The target is crossover junction endodeoxyribonuclease RusA.

Target sequence: MQQFSITIPSKLVISSNRQAHVWLRKKLKDHCAEIIPKLAKTIEPVGKATIHVGVTKRTNNRYDPVNLTDTAKPIVDQLVKAGVLDEDDHRHVFGPWLYHKGIDRQLVDAMRFTVVLTDYTPDTPF

Starting minibinder sequence: QNPKERARAAAETEPPYEVRRLPDRIVRVFPAEGGKFLVIFYFPEDDAGSYTLFTEEDARELLQ

The predicted pose of the binder on its target:
């Protein structure tokens, strides 16, 4: 198991319950491209993985973590570009699975995304 | 509790084995079971970090 976290300004967070302009998607992509490559050098390449993404917020206001999938996607794209993952398709990525991780009152107009990489085990427990 | 979870829990309460302060990052190293090491990176400017369980050889390579 490996993990890393990235803090994303709330203004760059994309939620599926509202439209995101192409300009916003580019700003989020650029933010991830600035930060993820140096994080990637601190972890081992795995080629393929199960990916969970824990969301940490400042407040306990209700939300649906799965609505943040479009914020997680640029993070996964950067893992491919950095060589941590070979590809981001269904044969290499099981997920990303969004979940509520917790609260951090020290966040200021930002959310933290904690990315957990575990063995690629694309299995459904139903 | 598996070895990775024990290593993380110990890192929350134990002093690090080694701390290395670089211009853009702080690296904390904690011993773990099986001769491995938990290595925690923090990049203060970006409020970003990582944490990985490494063998001694791999941990040395990361720290140069």
């Amino acid at each position: 198991m490996q993990q890393f976290s990235i803090t994303i300004p709330s203004k760059l967070v994309i939620s599926s319950n509202r439209q995101a302009h192409v300009w916003l998607r580019k700003k989020l992509k650029d933010h991830c491209a600035e930060i993820i490559p140096k994080l990637a050098k601190t972890i081992e390449p795995v080629g393929k993985a199960t990916i969970h993404v824990g969301v940490t917020k400042r407040t306990n206001n209700r939300y649906d973590p799965v609505n943040l999938t479009d914020t997680a996607k640029p993070i996964v794209d950067q893992l491919v570009k950095a060589g941590v993952l070979d590809e981001d398709d269904h044969r290499h990525v099981f997920g990303p699975w969004l979940y509520h991780k917790g609260i951090d009152r020290q966040l200021v107009d930002a959310m933290r995304f904690t990315v957990v990489l575990t063995d690629y085990t694309p299995d459904t427990p139903f | 509790q598996n070895p990775k979870e024990r290593a993380r829990a110990a890192a929350e309460t134990e002093p690090p084995y080694e701390v290395r302060r670089l211009p853009d990052r702080i690296v904390r190293v904690f011993p773990a079971e099986g001769g491995k090491f938990l290595v925690i990176f923090y990049f203060p400017e970006d409020d970003a970090g990582s944490y990985t369980l490494f063998t001694e050889e791999d941990a040395r390579e990361l720290l140069q």

All structures and binding outcomes here are computed predictions, and none has been measured.

## Trial 1: A48R

Q: Ala48, on the binder's fourth strand, rests against target Leu39. Is A48R worth making?

A: Probably not; binding is predicted to fall sharply, and no reliable complex emerges. A long, charged arginine likely fits poorly against this nonpolar spot. The starting design remains the reference, the best design so far.

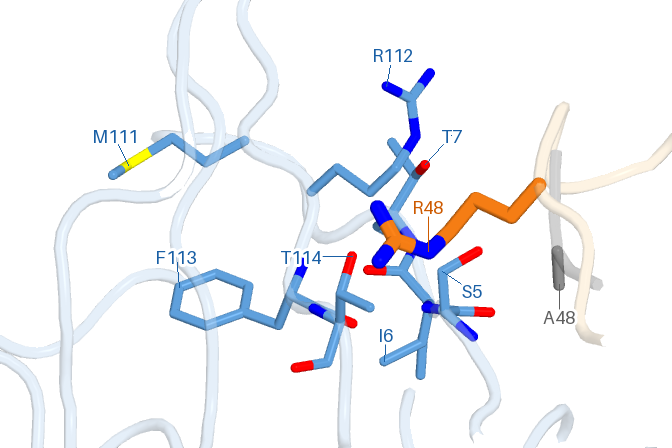
A48R overlaid on the reference pose near target Ser5, Thr7 and Arg112, with the old side chain gray, the new one orange and target residues blue. Only one of the repeated predictions is pictured each time, with dashes for its possible hydrogen bonds; only those that persist from model to model count as bonds in the text.

## Trial 2: D47M

Q: Binder Asp47 touches and hydrogen-bonds to target Thr7 and forms a salt bridge with target Arg112. If I introduce D47M, does binding go down?

A: Yes, predicted binding drops steeply, leaving the binder's placement uncertain. Methionine can supply neither the negative charge nor a comparable side-chain hydrogen bond, which probably explains the loss.

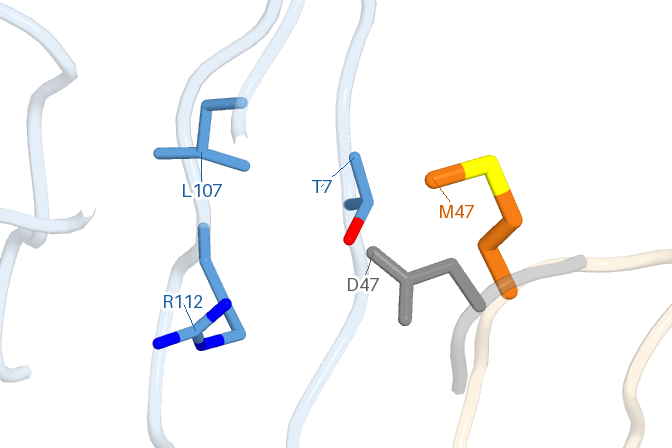
D47M beside target Thr7, Leu107 and Arg112.

## Trial 3: F43D+Y51F

Q: Binder Phe43 lies against Lys38, Leu39 and Thr42 of a target helix, while binder Tyr51 touches target Gln3 and pairs with its backbone. Does F43D+Y51F favour binding or disfavour it?

A: The prediction strongly disfavours it, with no dependable bound arrangement. Replacing a ring with a charge beside target Leu39 could be costly, but the loss of the tyrosine hydroxyl may also contribute.

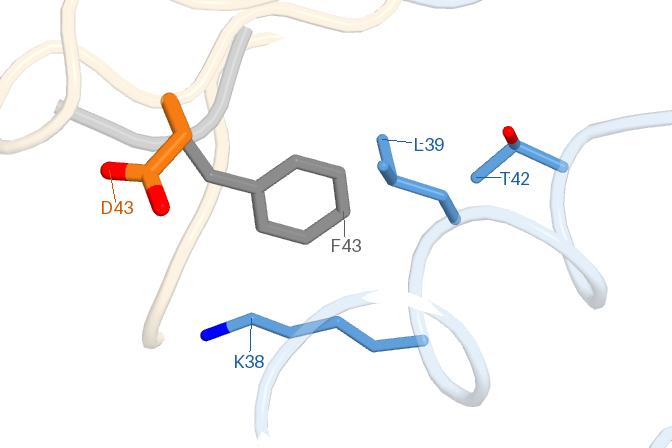
F43D overlaid on the reference pose beside target Lys38, Leu39 and Thr42.

## Trial 4: F41V+G49D

Q: Phe41, on the binder's third strand, touches target Thr42, and Gly49, on its fourth, pairs backbone to backbone with target Ser5. Tighter or looser binding after F41V+G49D?

A: Tighter, as modelled. Binder Val41 still touches Thr42, while binder Asp49 keeps the pairing and adds hydrogen bonds to Ser5's side chain and backbone. These plausibly secure the paired strands, although neither mutation is tested alone. Both enter the reference.

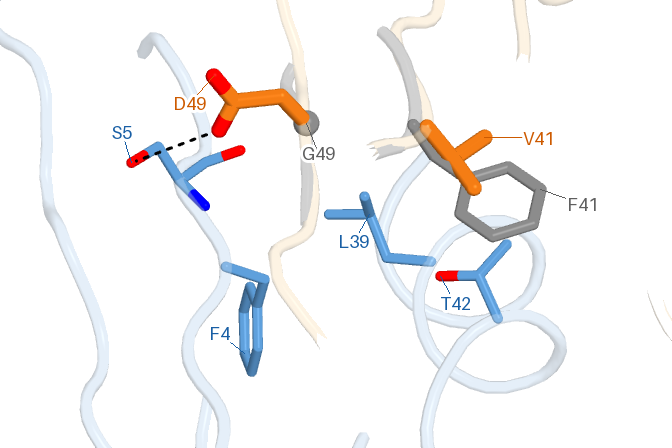
F41V+G49D with target Phe4, Ser5, Leu39 and Thr42.

## Trial 5: V41L+Y51H

Q: Binder Val41 contacts target Thr42, and binder Tyr51 lies against target Gln3. With V41L+Y51H, is binding tightened or loosened?

A: Loosened, by the look of the prediction. Leu41 still reaches Thr42, but His51 keeps only the backbone pairing with Gln3. Binder Phe43 and Phe54 also lose touch with target Thr42 and Glu44, respectively. The smaller ring may cover Gln3 less well, or leucine may displace its neighbours.

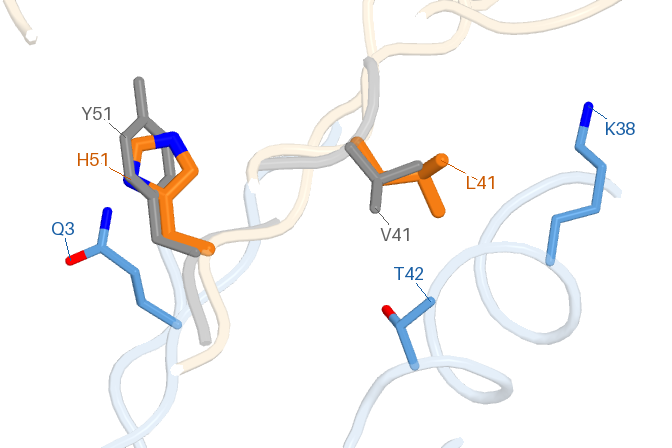
V41L+Y51H with target Gln3, Lys38 and Thr42.

## Trial 6: T52H

Q: Binder Thr52 touches target Gln2 and hydrogen-bonds to it and to the backbone of target Thr42. True or false: compared with the reference, T52H changes binding very little.

A: False; predicted binding deteriorates greatly, and the binder has no trustworthy position. Compact threonine may bridge the target's strand and helix more comfortably than a ring can.

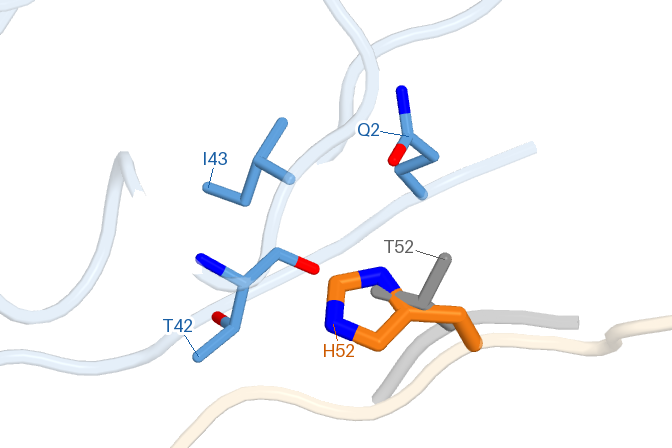
T52H among target Gln2, Thr42 and Ile43.

## Trial 7: D47M+A48G

Q: Binder Asp47 engages target Thr7 and Arg112, and binder Ala48 meets target Leu39. Is D47M+A48G worth trying?

A: Probably not; a large fall in binding is predicted, with no convincing complex. D47M is already damaging alone, so glycine's own effect is unclear, but it provides no rescue.

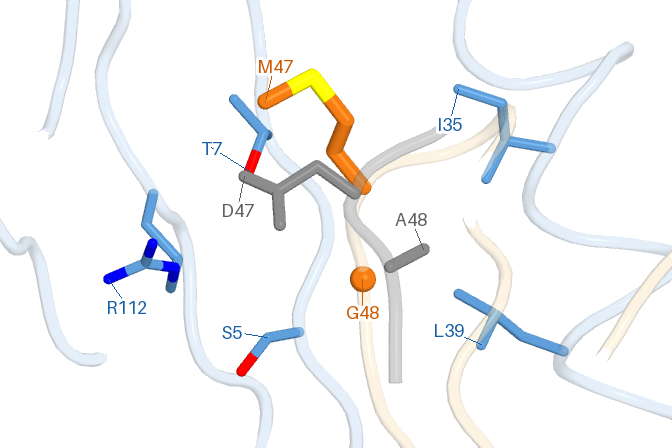
D47M+A48G overlaid on the reference pose near target Thr7, Leu39 and Arg112.

## Trial 8: D49Y+T52L

Q: Binder Asp49 hydrogen-bonds to target Ser5, and binder Thr52 to target Gln2 and Thr42. If I introduce D49Y+T52L, does binding go down?

A: Yes, computed binding drops a long way. Tyr49 leans on Ser5 and preserves the backbone pairing, Leu52 meets target Thr42 and Ile43, and binder Phe54 loses target Glu44. Both mutated positions trade side-chain hydrogen bonds for packing, apparently a poor exchange, though their effects cannot be separated.

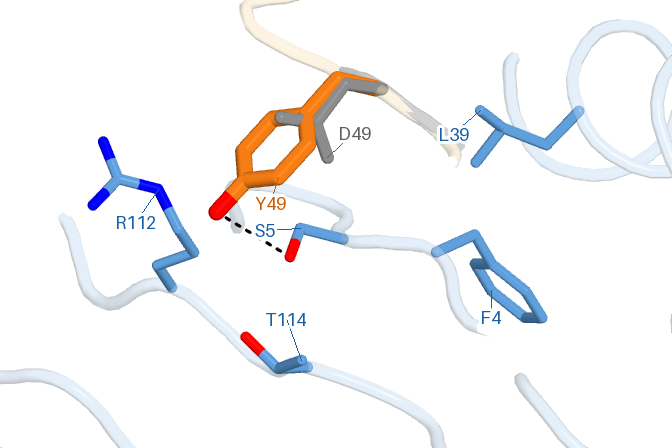
D49Y near target Phe4, Ser5, Arg112 and Thr114.

## Trial 9: F43L+T52H

Q: Binder Phe43 covers target Lys38, Leu39 and Thr42, and binder Thr52 links target Gln2 and Thr42. Does F43L+T52H favour binding or disfavour it?

A: It disfavours predicted binding. His52 hydrogen-bonds to Thr42 and touches it and target Ile43, but leaves Gln2. Thr42 gains contact with binder Leu62 while losing binder Val41, Leu43 and the Ser50 hydrogen bond. The salt bridge from binder Asp47 to target Arg112 also disappears, suggesting a shifted interface. The contacts do not explain why this pair fares less badly than T52H alone.

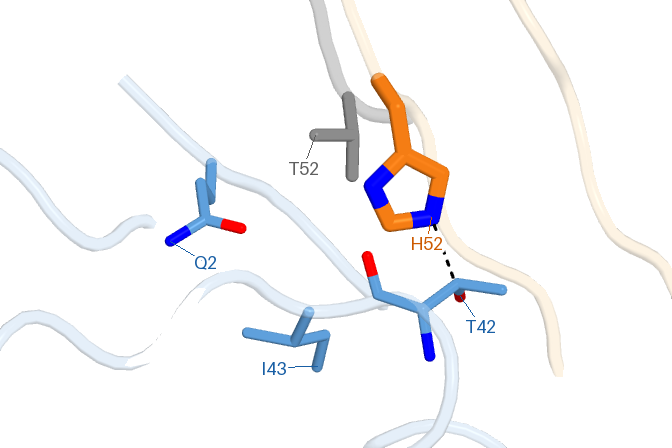
T52H beside target Gln2, Thr42 and Ile43.

## Trial 10: D49I+Y51I

Q: Binder Asp49 and Tyr51 pair with the target strand at Ser5 and Gln3, respectively. Tighter or looser binding after D49I+Y51I?

A: Far looser is the prediction, and no bound geometry is reliable. Isoleucine generally suits strands, but it offers neither aspartate's side-chain hydrogen bonds nor tyrosine's broad ring. Either loss could matter.

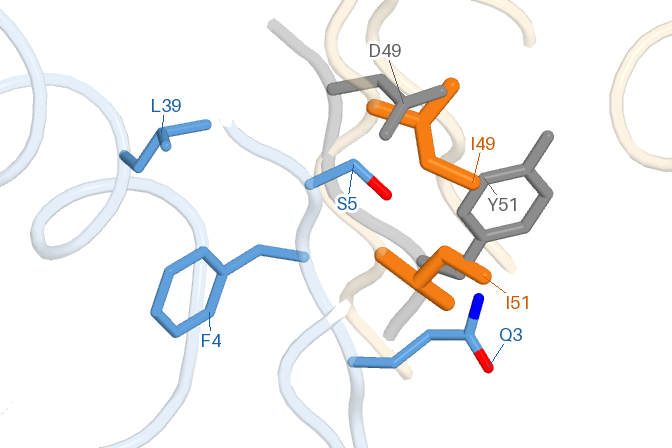
D49I+Y51I overlaid on the reference pose along target Gln3, Phe4 and Ser5.

## Trial 11: R25H+A48L

Q: Arg25, on the binder's second strand, only grazes target Thr42, while binder Ala48 sits against target Leu39. With R25H+A48L, is binding tightened or loosened?

A: Greatly loosened, as modelled, without a credible placement. Taken with A48R, this suggests that position 48 has little spare room, although R25H may share the blame.

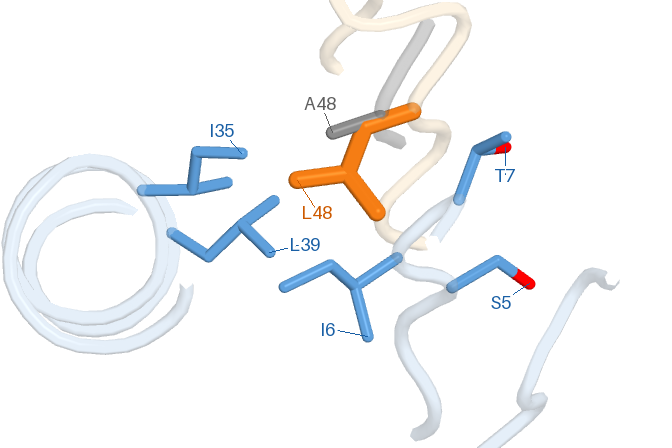
A48L overlaid on the reference pose near target Ile6, Ile35 and Leu39.

## Trial 12: D49P

Q: Binder Asp49 holds target Ser5 through both backbone and side chain. True or false: D49P changes binding very little.

A: False; binding is expected to deteriorate severely, and the complex is unresolved. Proline lacks a backbone amide hydrogen and tends to distort strands, so it probably disrupts the pairing.

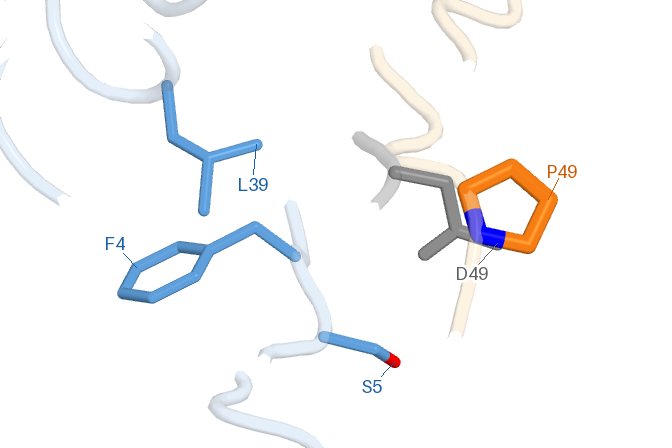
D49P overlaid on the reference pose beside target Phe4, Ser5 and Leu39.

## Trial 13: D49S

Q: The side chain of binder Asp49 hydrogen-bonds to the side chain and backbone of target Ser5. Is D49S worth making?

A: Not for binding; essentially no change is expected. Ser49 retains the strand pairing and the bond to Ser5's side chain, losing only the extra bond to its backbone. A small polar group seems sufficient, even without a charge. The reference keeps Asp49.

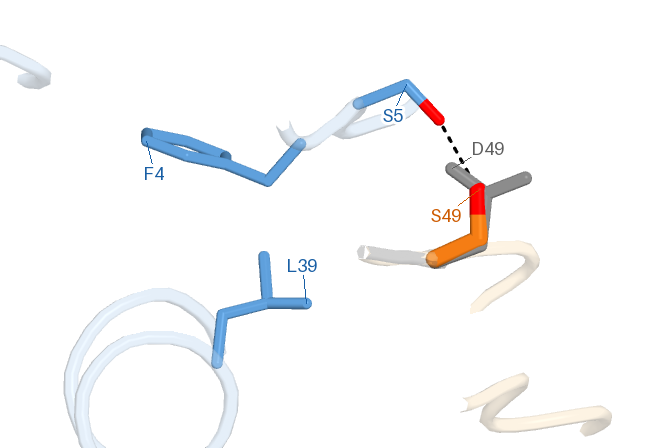
D49S beside target Phe4, Ser5 and Leu39.

## Trial 14: F43W

Q: Binder Phe43 nestles against target Lys38, Leu39 and Thr42. If I introduce F43W, does binding go down?

A: Yes, it is predicted to drop. Trp43 touches the same residues, so the contacts offer no explanation. Its larger ring may simply fit the helix surface less well.

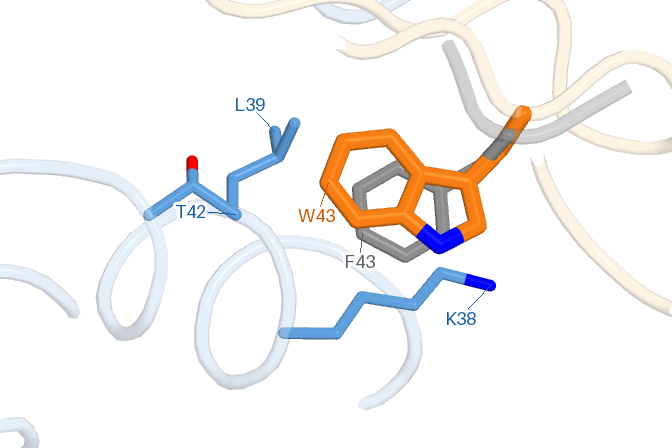
F43W against target Lys38, Leu39 and Thr42.

## Trial 15: D58R

Q: Asp58, on the binder's second helix, sits near target Glu44, which is also negative. Does D58R favour binding or disfavour it?

A: It favours binding in the prediction. Arg58 forms a salt bridge with Glu44, probably turning repulsion into attraction. D58R joins the reference.

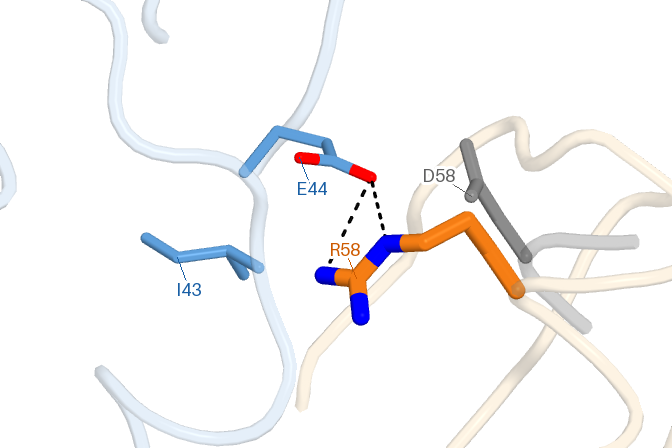
D58R near target Ile43 and Glu44.

## Trial 16: K4F

Q: Lys4, on the binder's first helix, touches target Met1 and Gln3 and lies near target Lys101. Tighter or looser binding after K4F?

A: Much tighter, as computed. Binder Phe4 spreads across target Met1, Gln2 and Gln3, and binder Glu5 now meets Met1. Broader packing and removal of a positive charge near Lys101 may both help. K4F is carried forward.

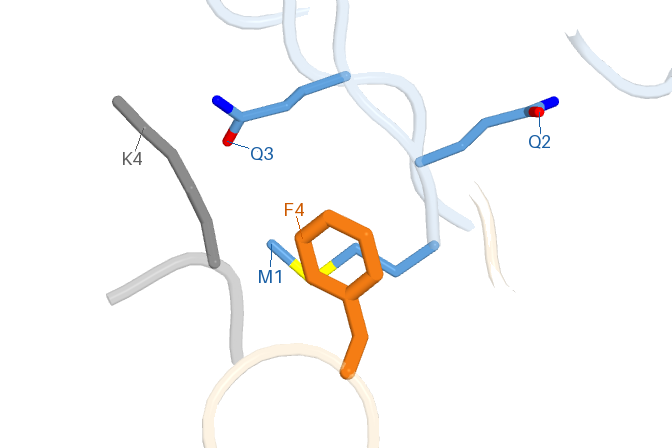
K4F beside target Met1, Gln2 and Gln3, with the previous binder overlaid on the new pose.

## What the predictions favour

The best design carries K4F+F41V+G49D+D58R and is predicted to bind far better than the start.

Final sequence: QNPFERARAAAETEPPYEVRRLPDRIVRVFPAEGGKFLVIVYFPEDDADSYTLFTEERARELLQ

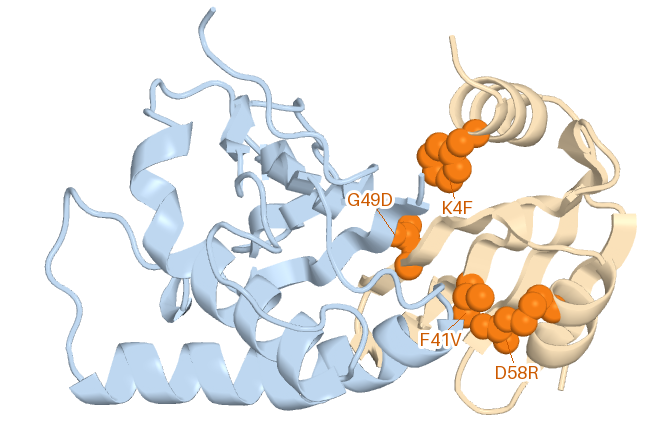
The final complex, with the target pale blue, the binder pale orange and side chains that differ from the start as orange spheres.

The predictions favour a binder strand paired with the target's first strand. Along the binder strand, they prefer Asp47 facing target Thr7 and Arg112, small Ala48 against target Leu39, aspartate or serine at 49 beside target Ser5, Tyr51 over target Gln3, and Thr52 by target Gln2.

Around that core, they favour binder Phe43 against the target helix, with valine sufficient at 41. Arginine at binder position 58 complements target Glu44, and phenylalanine at binder position 4 covers the target's first residues.

They argue against removing the binder's acid at 47, adding bulk at 48 or 52, placing proline or large nonpolar groups at 49, enlarging the ring at 43, and leaving like charges facing each other. Some of these preferences rest on paired mutations and are correspondingly less certain.